# A nanobody interface on a DUF427 protein

The target was a DUF427 domain-containing protein from Euryhalocaulis, and the sequence used may represent just one domain of it.

Target sequence: MSKSAGDHPITIETEPRRVTVEAGGRTIIGANVVLVLKEAGYKPVFYFARDAAAMALLEKSDHVTHCPYKGDATHYHVRTPDGLIENAVWSYENPRDGVSEIKDHLAVYPSKLDMTEH

Starting binder, a nanobody of 121 residues: QVQLQESGGGLEQPGGSLRLSCATSGVTSNIYFVGWYRQAPGKQRELVATFFSDGDTYYADFVEGRFTISRDNAKNTVYLQMNGLRPEDTAVYYCHAARYDSDDYTFYNYWGQGTQVTVSS

Here is the predicted structure of the unmutated complex.
């Protein structure tokens, strides 16, 4: 049970899905299992373990966003041969207790990177 | 299955040099990149350098031009030439390889056992 007192339910489920994320002719993420985070009023979001990512292609950003239910999300740029795709990946590195399962996982902005489910 | 064997660590003076080696064996045809991480006592493991299968390379900012990663394809070995060593480079250095299997769209990760680098203060 989340320590949150709110009526904002969040569920996180592990699902066996094959998902790639590509940019600039490179595979950034190649996963065969994902966390699926569902939150009322939003589309589901995939969270990827860092072992499924080419972390050498990620550059840590100074950009931080805040969710009152999840905590602070750090961001990463994606390195491509043509330059950085800015703030294309986020991660909750110190998530709130109710979503501790997504700690250090990566999520992507689908408007910025090419995500394909297989 | 990919196996990684590091060697070349040791004790050096500031300003000295070491060359780390990571020999790969097993199923090596789909290796996407090989690189080096390091971990000092009480610190998180951090990426040092990566050699991608297309020949591209990446270095962490703290390397500051002092290290060079390279590959000898005939020996299936990736090297990290470490020059200008500093006491803060003291750490266990781990070889890391990722294999990308296009049949299942997945990265598979492999780690060596680590080799100690110590730079006296």

The site on the target combined the strands around Thr20 and Arg26 to Gly30, a loop and helix running from Asp51 to Leu57, and the loop residues Arg18, Arg79 and His118. The binder's CDR2 faced Arg26, Arg79 and the helix, while its CDR3 stretched from Arg18 across the strands to Asp51. Numbering is sequential along each chain and follows no antibody scheme.

All structures and effects came from computational prediction, with nothing measured in a laboratory. Each mutant was built from, and compared with, the best design up to that point, called the working design.

## CDR1 and CDR3 along the strands and adjoining loop

In p.Tyr32Arg/p.Tyr105Asn, predicted binding was greatly reduced. The binder's Tyr32 had hydrogen-bonded to the backbone of target Thr27, and its Tyr105 had rested against target Thr20 and His118. The mutant could not be placed reliably on the target, so the cost of losing each ring was unknown.

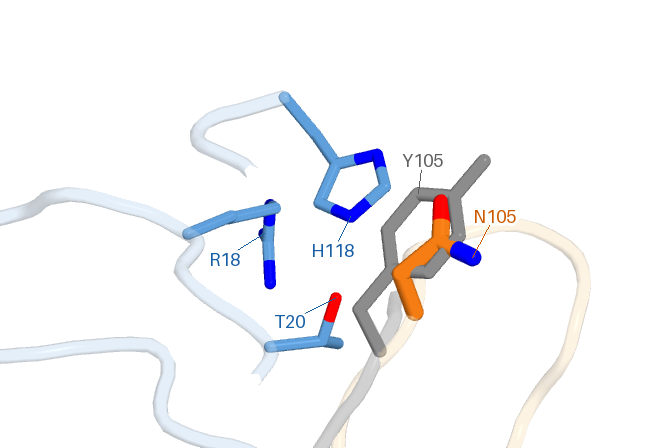
The site of p.Tyr105Asn, with the old side chain gray, the new one orange, and target Arg18, Thr20 and His118 blue. Dashes in these pictures mark polar contacts in a single prediction; only those that persist from model to model count as bonds in the text.

The substitution p.Asn109Gln was predicted to weaken binding. The longer CDR3 amide kept the hydrogen bond to the backbone of target Asp51, packed against that residue and also bonded to the Ala53 backbone. Elsewhere, binder Tyr58 lost touch with target Ala56, but the contacts gave no clear explanation for the decline.

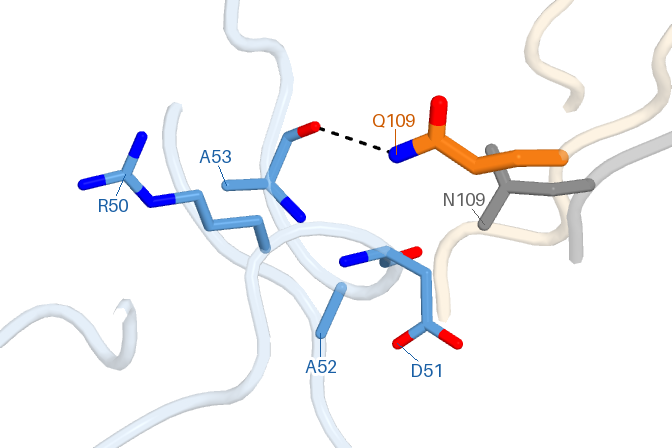
p.Asn109Gln beside target Arg50 to Ala53.

With p.Phe107Leu/p.Asn109Gln, predicted binding improved, and this mutant became the working design. Binder Phe107 had covered target Thr27 to Gly30, Ala52 and Ala53. Leucine kept the backbone hydrogen bond with Gly30 and settled against Ile29, Ala52, Ala53 and Ala54, while Gln109 again bonded to the Asp51 and Ala53 backbones.

Since glutamine alone had ranked lower, the gain appeared to need leucine, whether by itself or through the pairing. A branched aliphatic group may have fitted the small alanines better than a rigid ring.

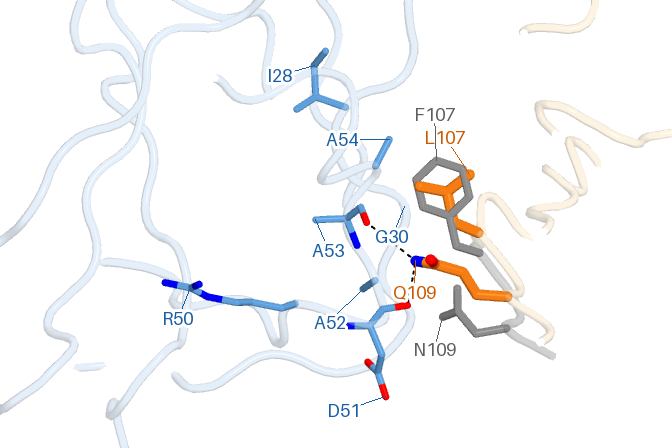
p.Phe107Leu/p.Asn109Gln among target Ile28, Gly30 and Arg50 to Ala54.

The CDR3 mutant p.Tyr100His/p.Asp104Glu ranked lower. Histidine still lay against target Thr27, but glutamate lost the hydrogen bond that the backbone of Asp104 had made to target Arg18. Binder Asp103 formed a salt bridge with that arginine instead, and Leu107 slipped from Ile29, Ala53 and Ala54, suggesting a disturbance that spread along the loop.

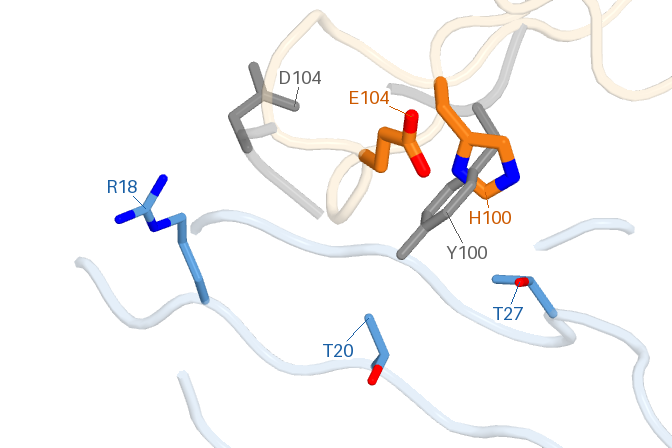
p.Tyr100His/p.Asp104Glu near target Arg18, Thr20 and Thr27.

Taken alone, p.Tyr105Glu was computed to be unfavorable. Glutamate still reached target Thr20 and His118 and added a salt bridge with Arg18. An exposed charge pair competes with water, and this one apparently could not replace the broad surface of an aromatic ring.

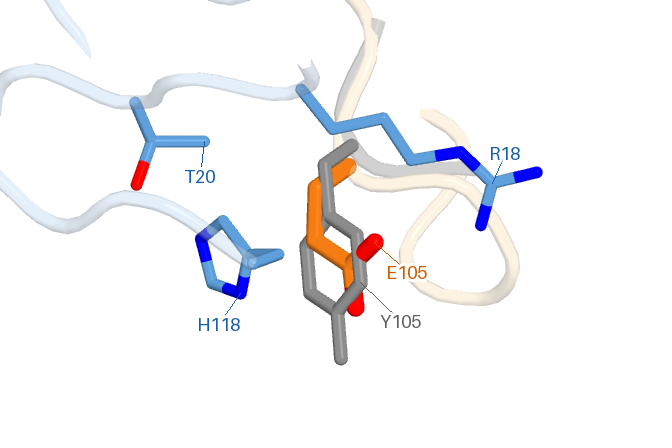
p.Tyr105Glu with target Arg18, Thr20 and His118.

## The arginine pair and the Thr20–His118 patch

For p.Tyr58Glu/p.Tyr100Ser, the prediction was much weaker binding. In CDR2, Tyr58 had both packed against and hydrogen-bonded to target Arg79, whereas glutamate formed salt bridges with Arg26 and Arg79. Serine gave up Tyr100's contact with target Thr27, and binder Leu107 left Ala53 and Ala54. Lost packing may have outweighed the new charge pairs, though neither substitution was tested alone.

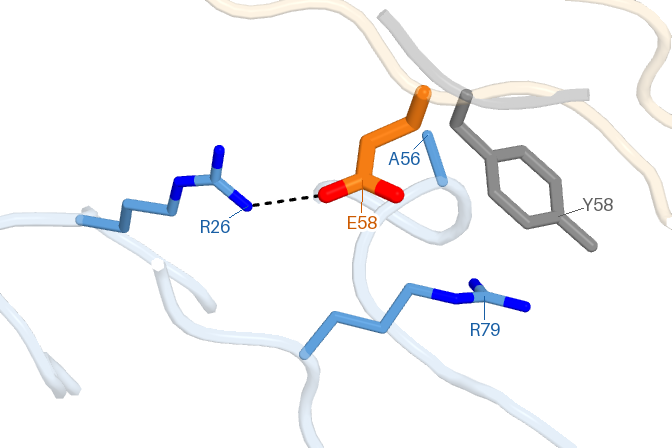
p.Tyr58Glu facing target Arg26, Ala56 and Arg79.

Combining p.Phe52Tyr/p.Tyr105Gly was expected to hurt badly. The first added a hydroxyl to a CDR2 ring that had touched target Leu57, and the second removed the side chain covering Thr20 and His118. No dependable model of the complex emerged to show which mattered more.

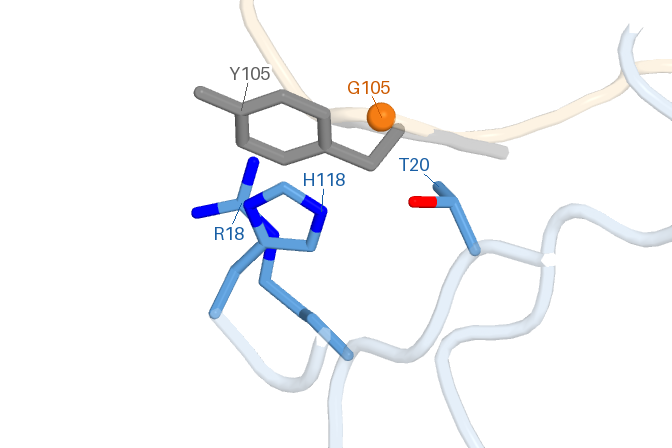
The site of p.Tyr105Gly, with target Arg18, Thr20 and His118.

The mutant p.Tyr100Thr/p.Tyr105Leu ranked far lower. It removed the CDR3 rings that had lain on target Thr27 and on Thr20 and His118, and its binding mode was uncertain. A hydrophobic side chain at binder position 105 was evidently not enough in this combination.

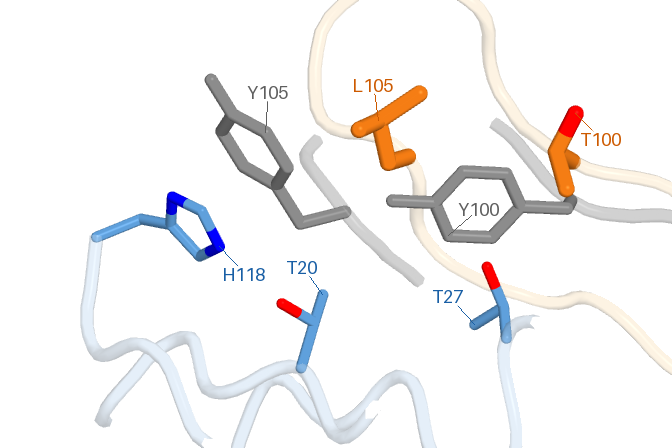
p.Tyr100Thr/p.Tyr105Leu laid onto the working design's pose, with target Thr20, Thr27 and His118.

Predicted binding was reduced by p.Phe52Glu/p.Tyr58Phe. Binder position 52 traded packing on target Leu57 for salt bridges with Arg26 and Arg79, while Phe58 stayed against Arg79 without the hydroxyl's hydrogen bond. The binder's Asp54 and Asp56 already served Arg26, so another acid may have added little while crowding like charges together.

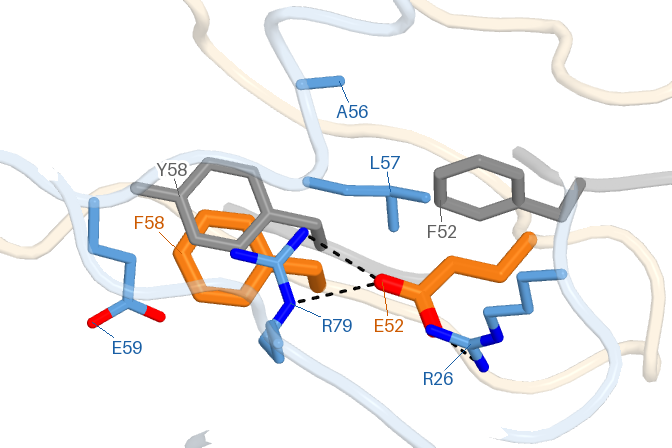
p.Phe52Glu/p.Tyr58Phe near target Arg26, Ala56, Leu57 and Arg79.

The single substitution p.Tyr105Asp was computed to be strongly unfavorable. Like glutamate, aspartate paired with target Arg18, but it touched His118 without reaching Thr20. The larger penalty for the shorter acid suggested that covering this patch mattered more than matching the nearby charge.

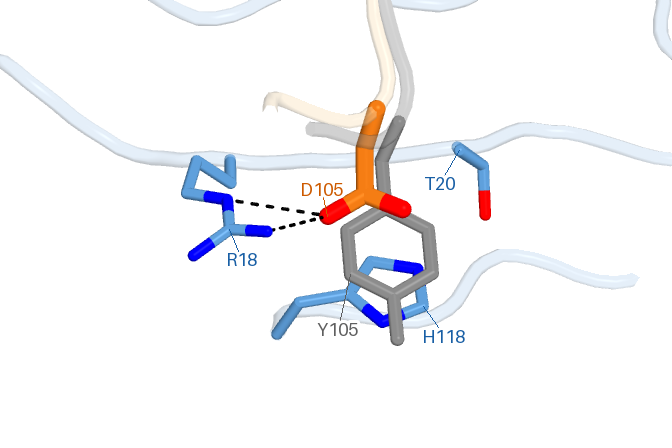
p.Tyr105Asp with target Arg18, Thr20 and His118.

## CDR3 around Gly30 and its neighbors

Under p.Tyr105Ser/p.Thr106Glu, predicted binding fell sharply. Serine removed the ring from target Thr20 and His118, and glutamate put a charge where binder Thr106 had only grazed Gly30 and Asn32. The modelled placement was too doubtful for new contacts to be read.

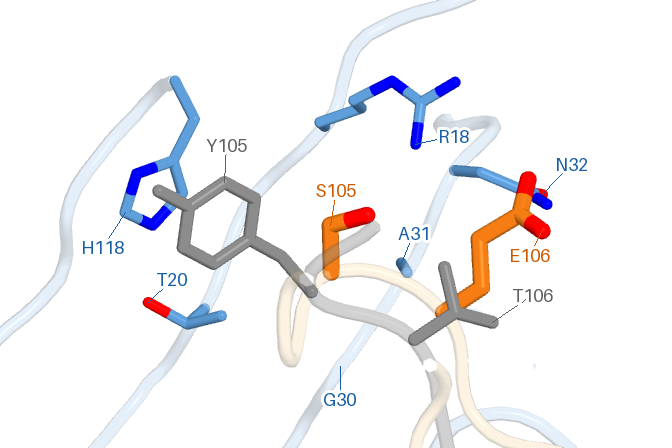
p.Tyr105Ser/p.Thr106Glu laid onto the working design's pose, near target Thr20, Gly30, Asn32 and His118.

The pair p.Asp54Tyr/p.Leu107Trp was predicted to weaken binding greatly. Tyrosine replaced a salt bridge to target Arg26 with packing and a hydrogen bond. Tryptophan kept leucine's packing partners and bonded to the Thr27 and Ile28 backbones, but the backbone bond with Gly30 disappeared, as did binder Tyr32's hold on Thr27. The bulky indole may have displaced its neighbors, although the lost salt bridge could also have contributed.

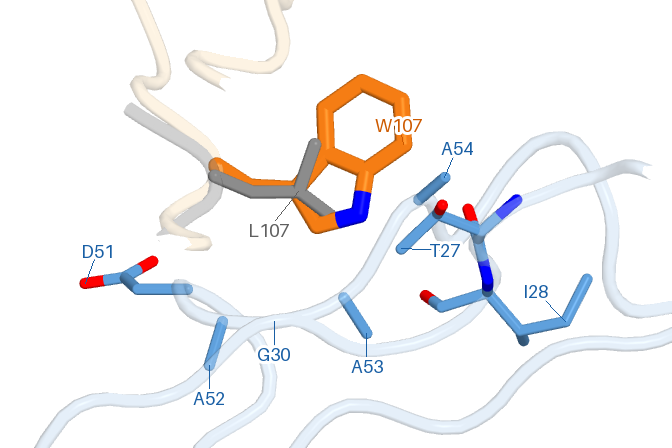
p.Leu107Trp between target Thr27, Ile28, Gly30 and Asp51 to Ala54.

The mutant p.Tyr105His/p.Thr106Gly ranked lower. Histidine preserved packing on target Thr20 and His118, and glycine, like threonine, only brushed Gly30 and Asn32. However, binder Asp54 lost its salt bridge with Arg26, and Asp104 its backbone bond to Arg18. Either the smaller ring or the more flexible backbone could have shifted the binder.

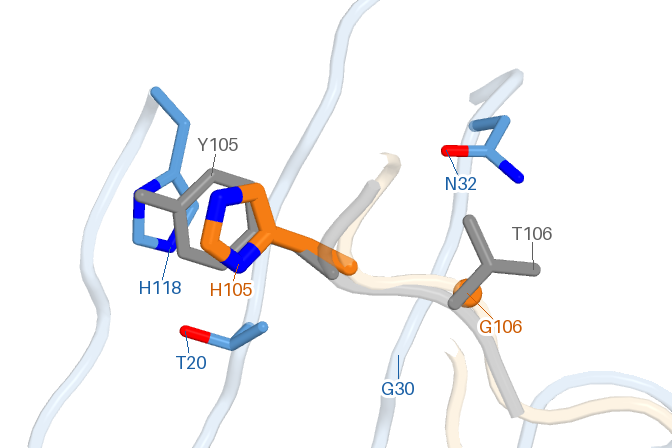
p.Tyr105His/p.Thr106Gly near target Thr20, Gly30, Asn32 and His118.

## The helix and the flanking CDR3 contacts

On its own, p.Phe52Leu was predicted to strengthen binding, and it joined the working design. Where phenylalanine had touched target Leu57, leucine packed on Arg26. Binder Phe33 and Tyr58 now reached Leu57, and Tyr58 hydrogen-bonded to Arg26. A smaller, still nonpolar side chain seemed to let its neighbors close in on the helix.

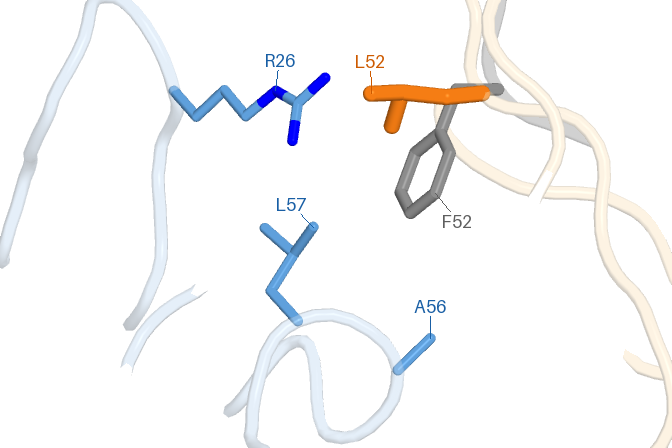
p.Phe52Leu beside target Arg26, Ala56 and Leu57.

With p.Asp104Gly/p.Gln109Asn, predicted binding was greatly reduced. Glycine lost the backbone bond to target Arg18, and asparagine kept the bonds to Asp51 and Ala53 but no longer packed on Asp51. Binder Leu107 also withdrew from Ile29, Ala53 and Ala54, as it had in the mutant carrying Glu104. This pointed to a change in loop shape without identifying the responsible substitution.

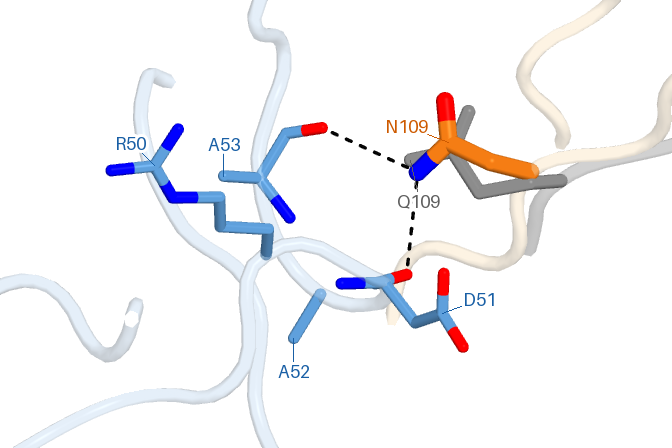
p.Gln109Asn beside target Arg50 to Ala53.

The mutant p.Tyr32Val/p.Tyr105Ser ranked far lower. Valine kept neither the hydrogen bond nor the packing of binder Tyr32 at target Thr27. Ser105 made a backbone hydrogen bond with target Ala31 but left Thr20 and His118 uncovered. Both side chains were probably too short to reach the tyrosines' partners.

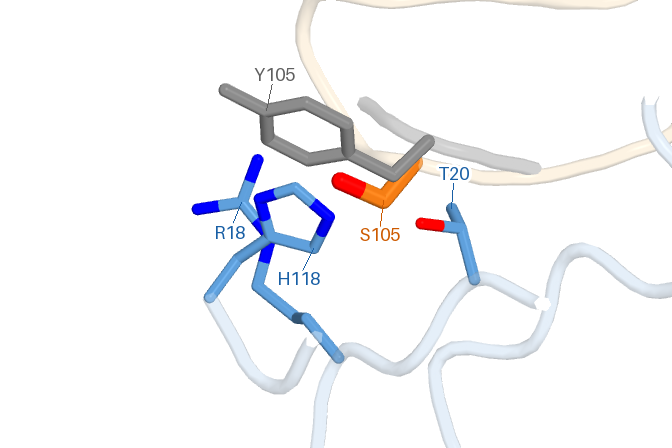
p.Tyr105Ser with target Arg18, Thr20 and His118.

The combination p.Tyr58Ile/p.Ala98Leu was computed to be favorable and was carried forward. Isoleucine retained packing on target Arg79 while giving up tyrosine's contact with Leu57 and its hydrogen bond to Arg26. In CDR3, Ala98 had made no lasting contact, whereas leucine reached target Ala54. Binder Leu107 gained packing on Gly30, and Leu52 left Arg26. Better nonpolar filling was a plausible cause, but neither substitution could be credited separately.

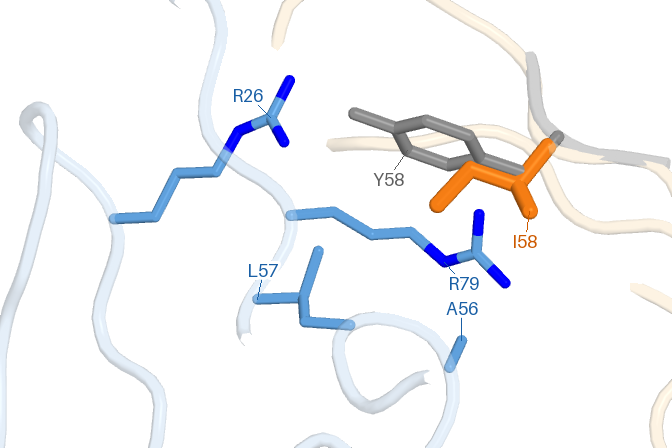
p.Tyr58Ile near target Arg26, Ala56, Leu57 and Arg79.

The substitutions p.Tyr105Gln/p.Leu107Tyr were expected to hurt substantially. Glutamine still touched target Thr20 and His118, and Tyr107 kept the Gly30 backbone bond while adding a hydrogen bond to the Thr27 backbone. Yet binder Tyr32 and Tyr100 both stopped packing on Thr27, and Asp104 lost its bond to Arg18. Crowding at position 107 and the missing ring at 105 were both possible causes.

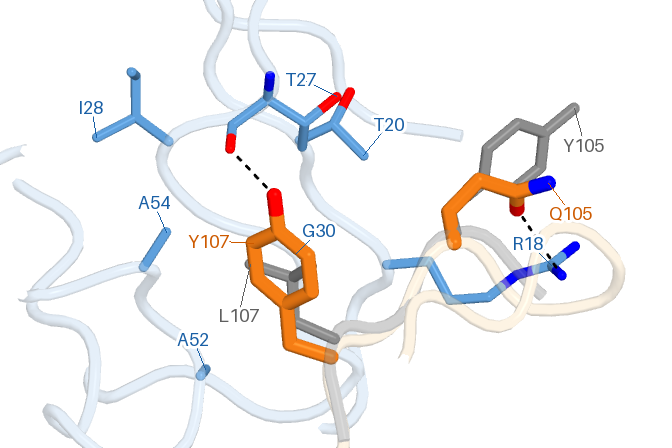
p.Tyr105Gln/p.Leu107Tyr near target Thr20, Thr27, Gly30, Ala52 and Ala54.

With p.Ile58Val/p.Asp104Ser, predicted binding was essentially unchanged, and the mutant was not adopted. Valine packed on target Arg79 as isoleucine had, while serine lost the backbone bond to Arg18 and scarcely met that residue. The bond therefore seemed dispensable, at least in this pairing.

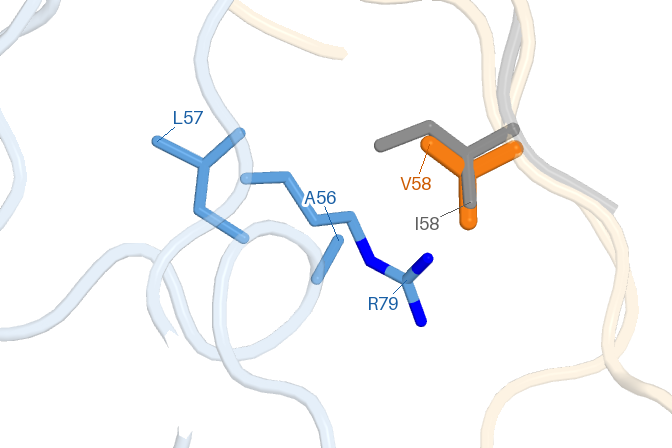
p.Ile58Val near target Ala56, Leu57 and Arg79.

## The interface as a whole

The best design carried p.Phe52Leu/p.Tyr58Ile/p.Ala98Leu/p.Phe107Leu/p.Asn109Gln. It ranked far above the starting nanobody, and its interface was predicted with confidence.

Final sequence: QVQLQESGGGLEQPGGSLRLSCATSGVTSNIYFVGWYRQAPGKQRELVATFLSDGDTIYADFVEGRFTISRDNAKNTVYLQMNGLRPEDTAVYYCHALRYDSDDYTLYQYWGQGTQVTVSS

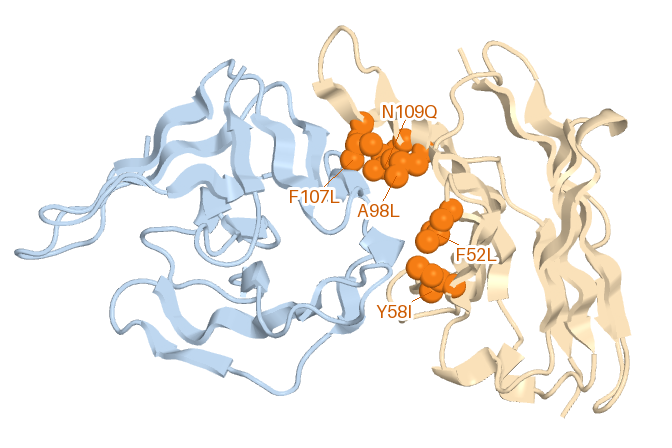
The whole final complex, with the target pale blue, the binder pale orange and side chains that differ from the start shown as orange spheres.

The predictions favored medium-sized aliphatic side chains over the target's nonpolar center. Binder Leu107 lay between the strand and Ala52 to Ala54, keeping its backbone bond with Gly30, and no aromatic residue tried there gave as good a design. Leu98 met Ala54, and Leu52 finally rested on Leu57, with Phe33 and framework Leu47 also covering the helix. Isoleucine at binder position 58 packed on Arg79, and valine appeared tolerable.

Around that center, the predictions favored keeping the binder's tyrosines: Tyr105 over target Thr20 and His118, and Tyr32 and Tyr100 at Thr27. Every mutant that replaced one of them ranked lower, although only Tyr105 was changed in isolation. The retained polar contacts came from binder Asp54 and Asp56 at Arg26, and from Gln109 at the Asp51 and Ala53 backbones, a glutamine favored only in the company of Leu107.

The changes to avoid, according to these predictions, were bulky rings at binder position 107, loss of the ring at 105, glycine in the contacting stretch of CDR3, and acids at 52, 58 or 105 in place of packing side chains. Those acids formed salt bridges with the target's arginines, yet each design containing one was predicted to bind more weakly.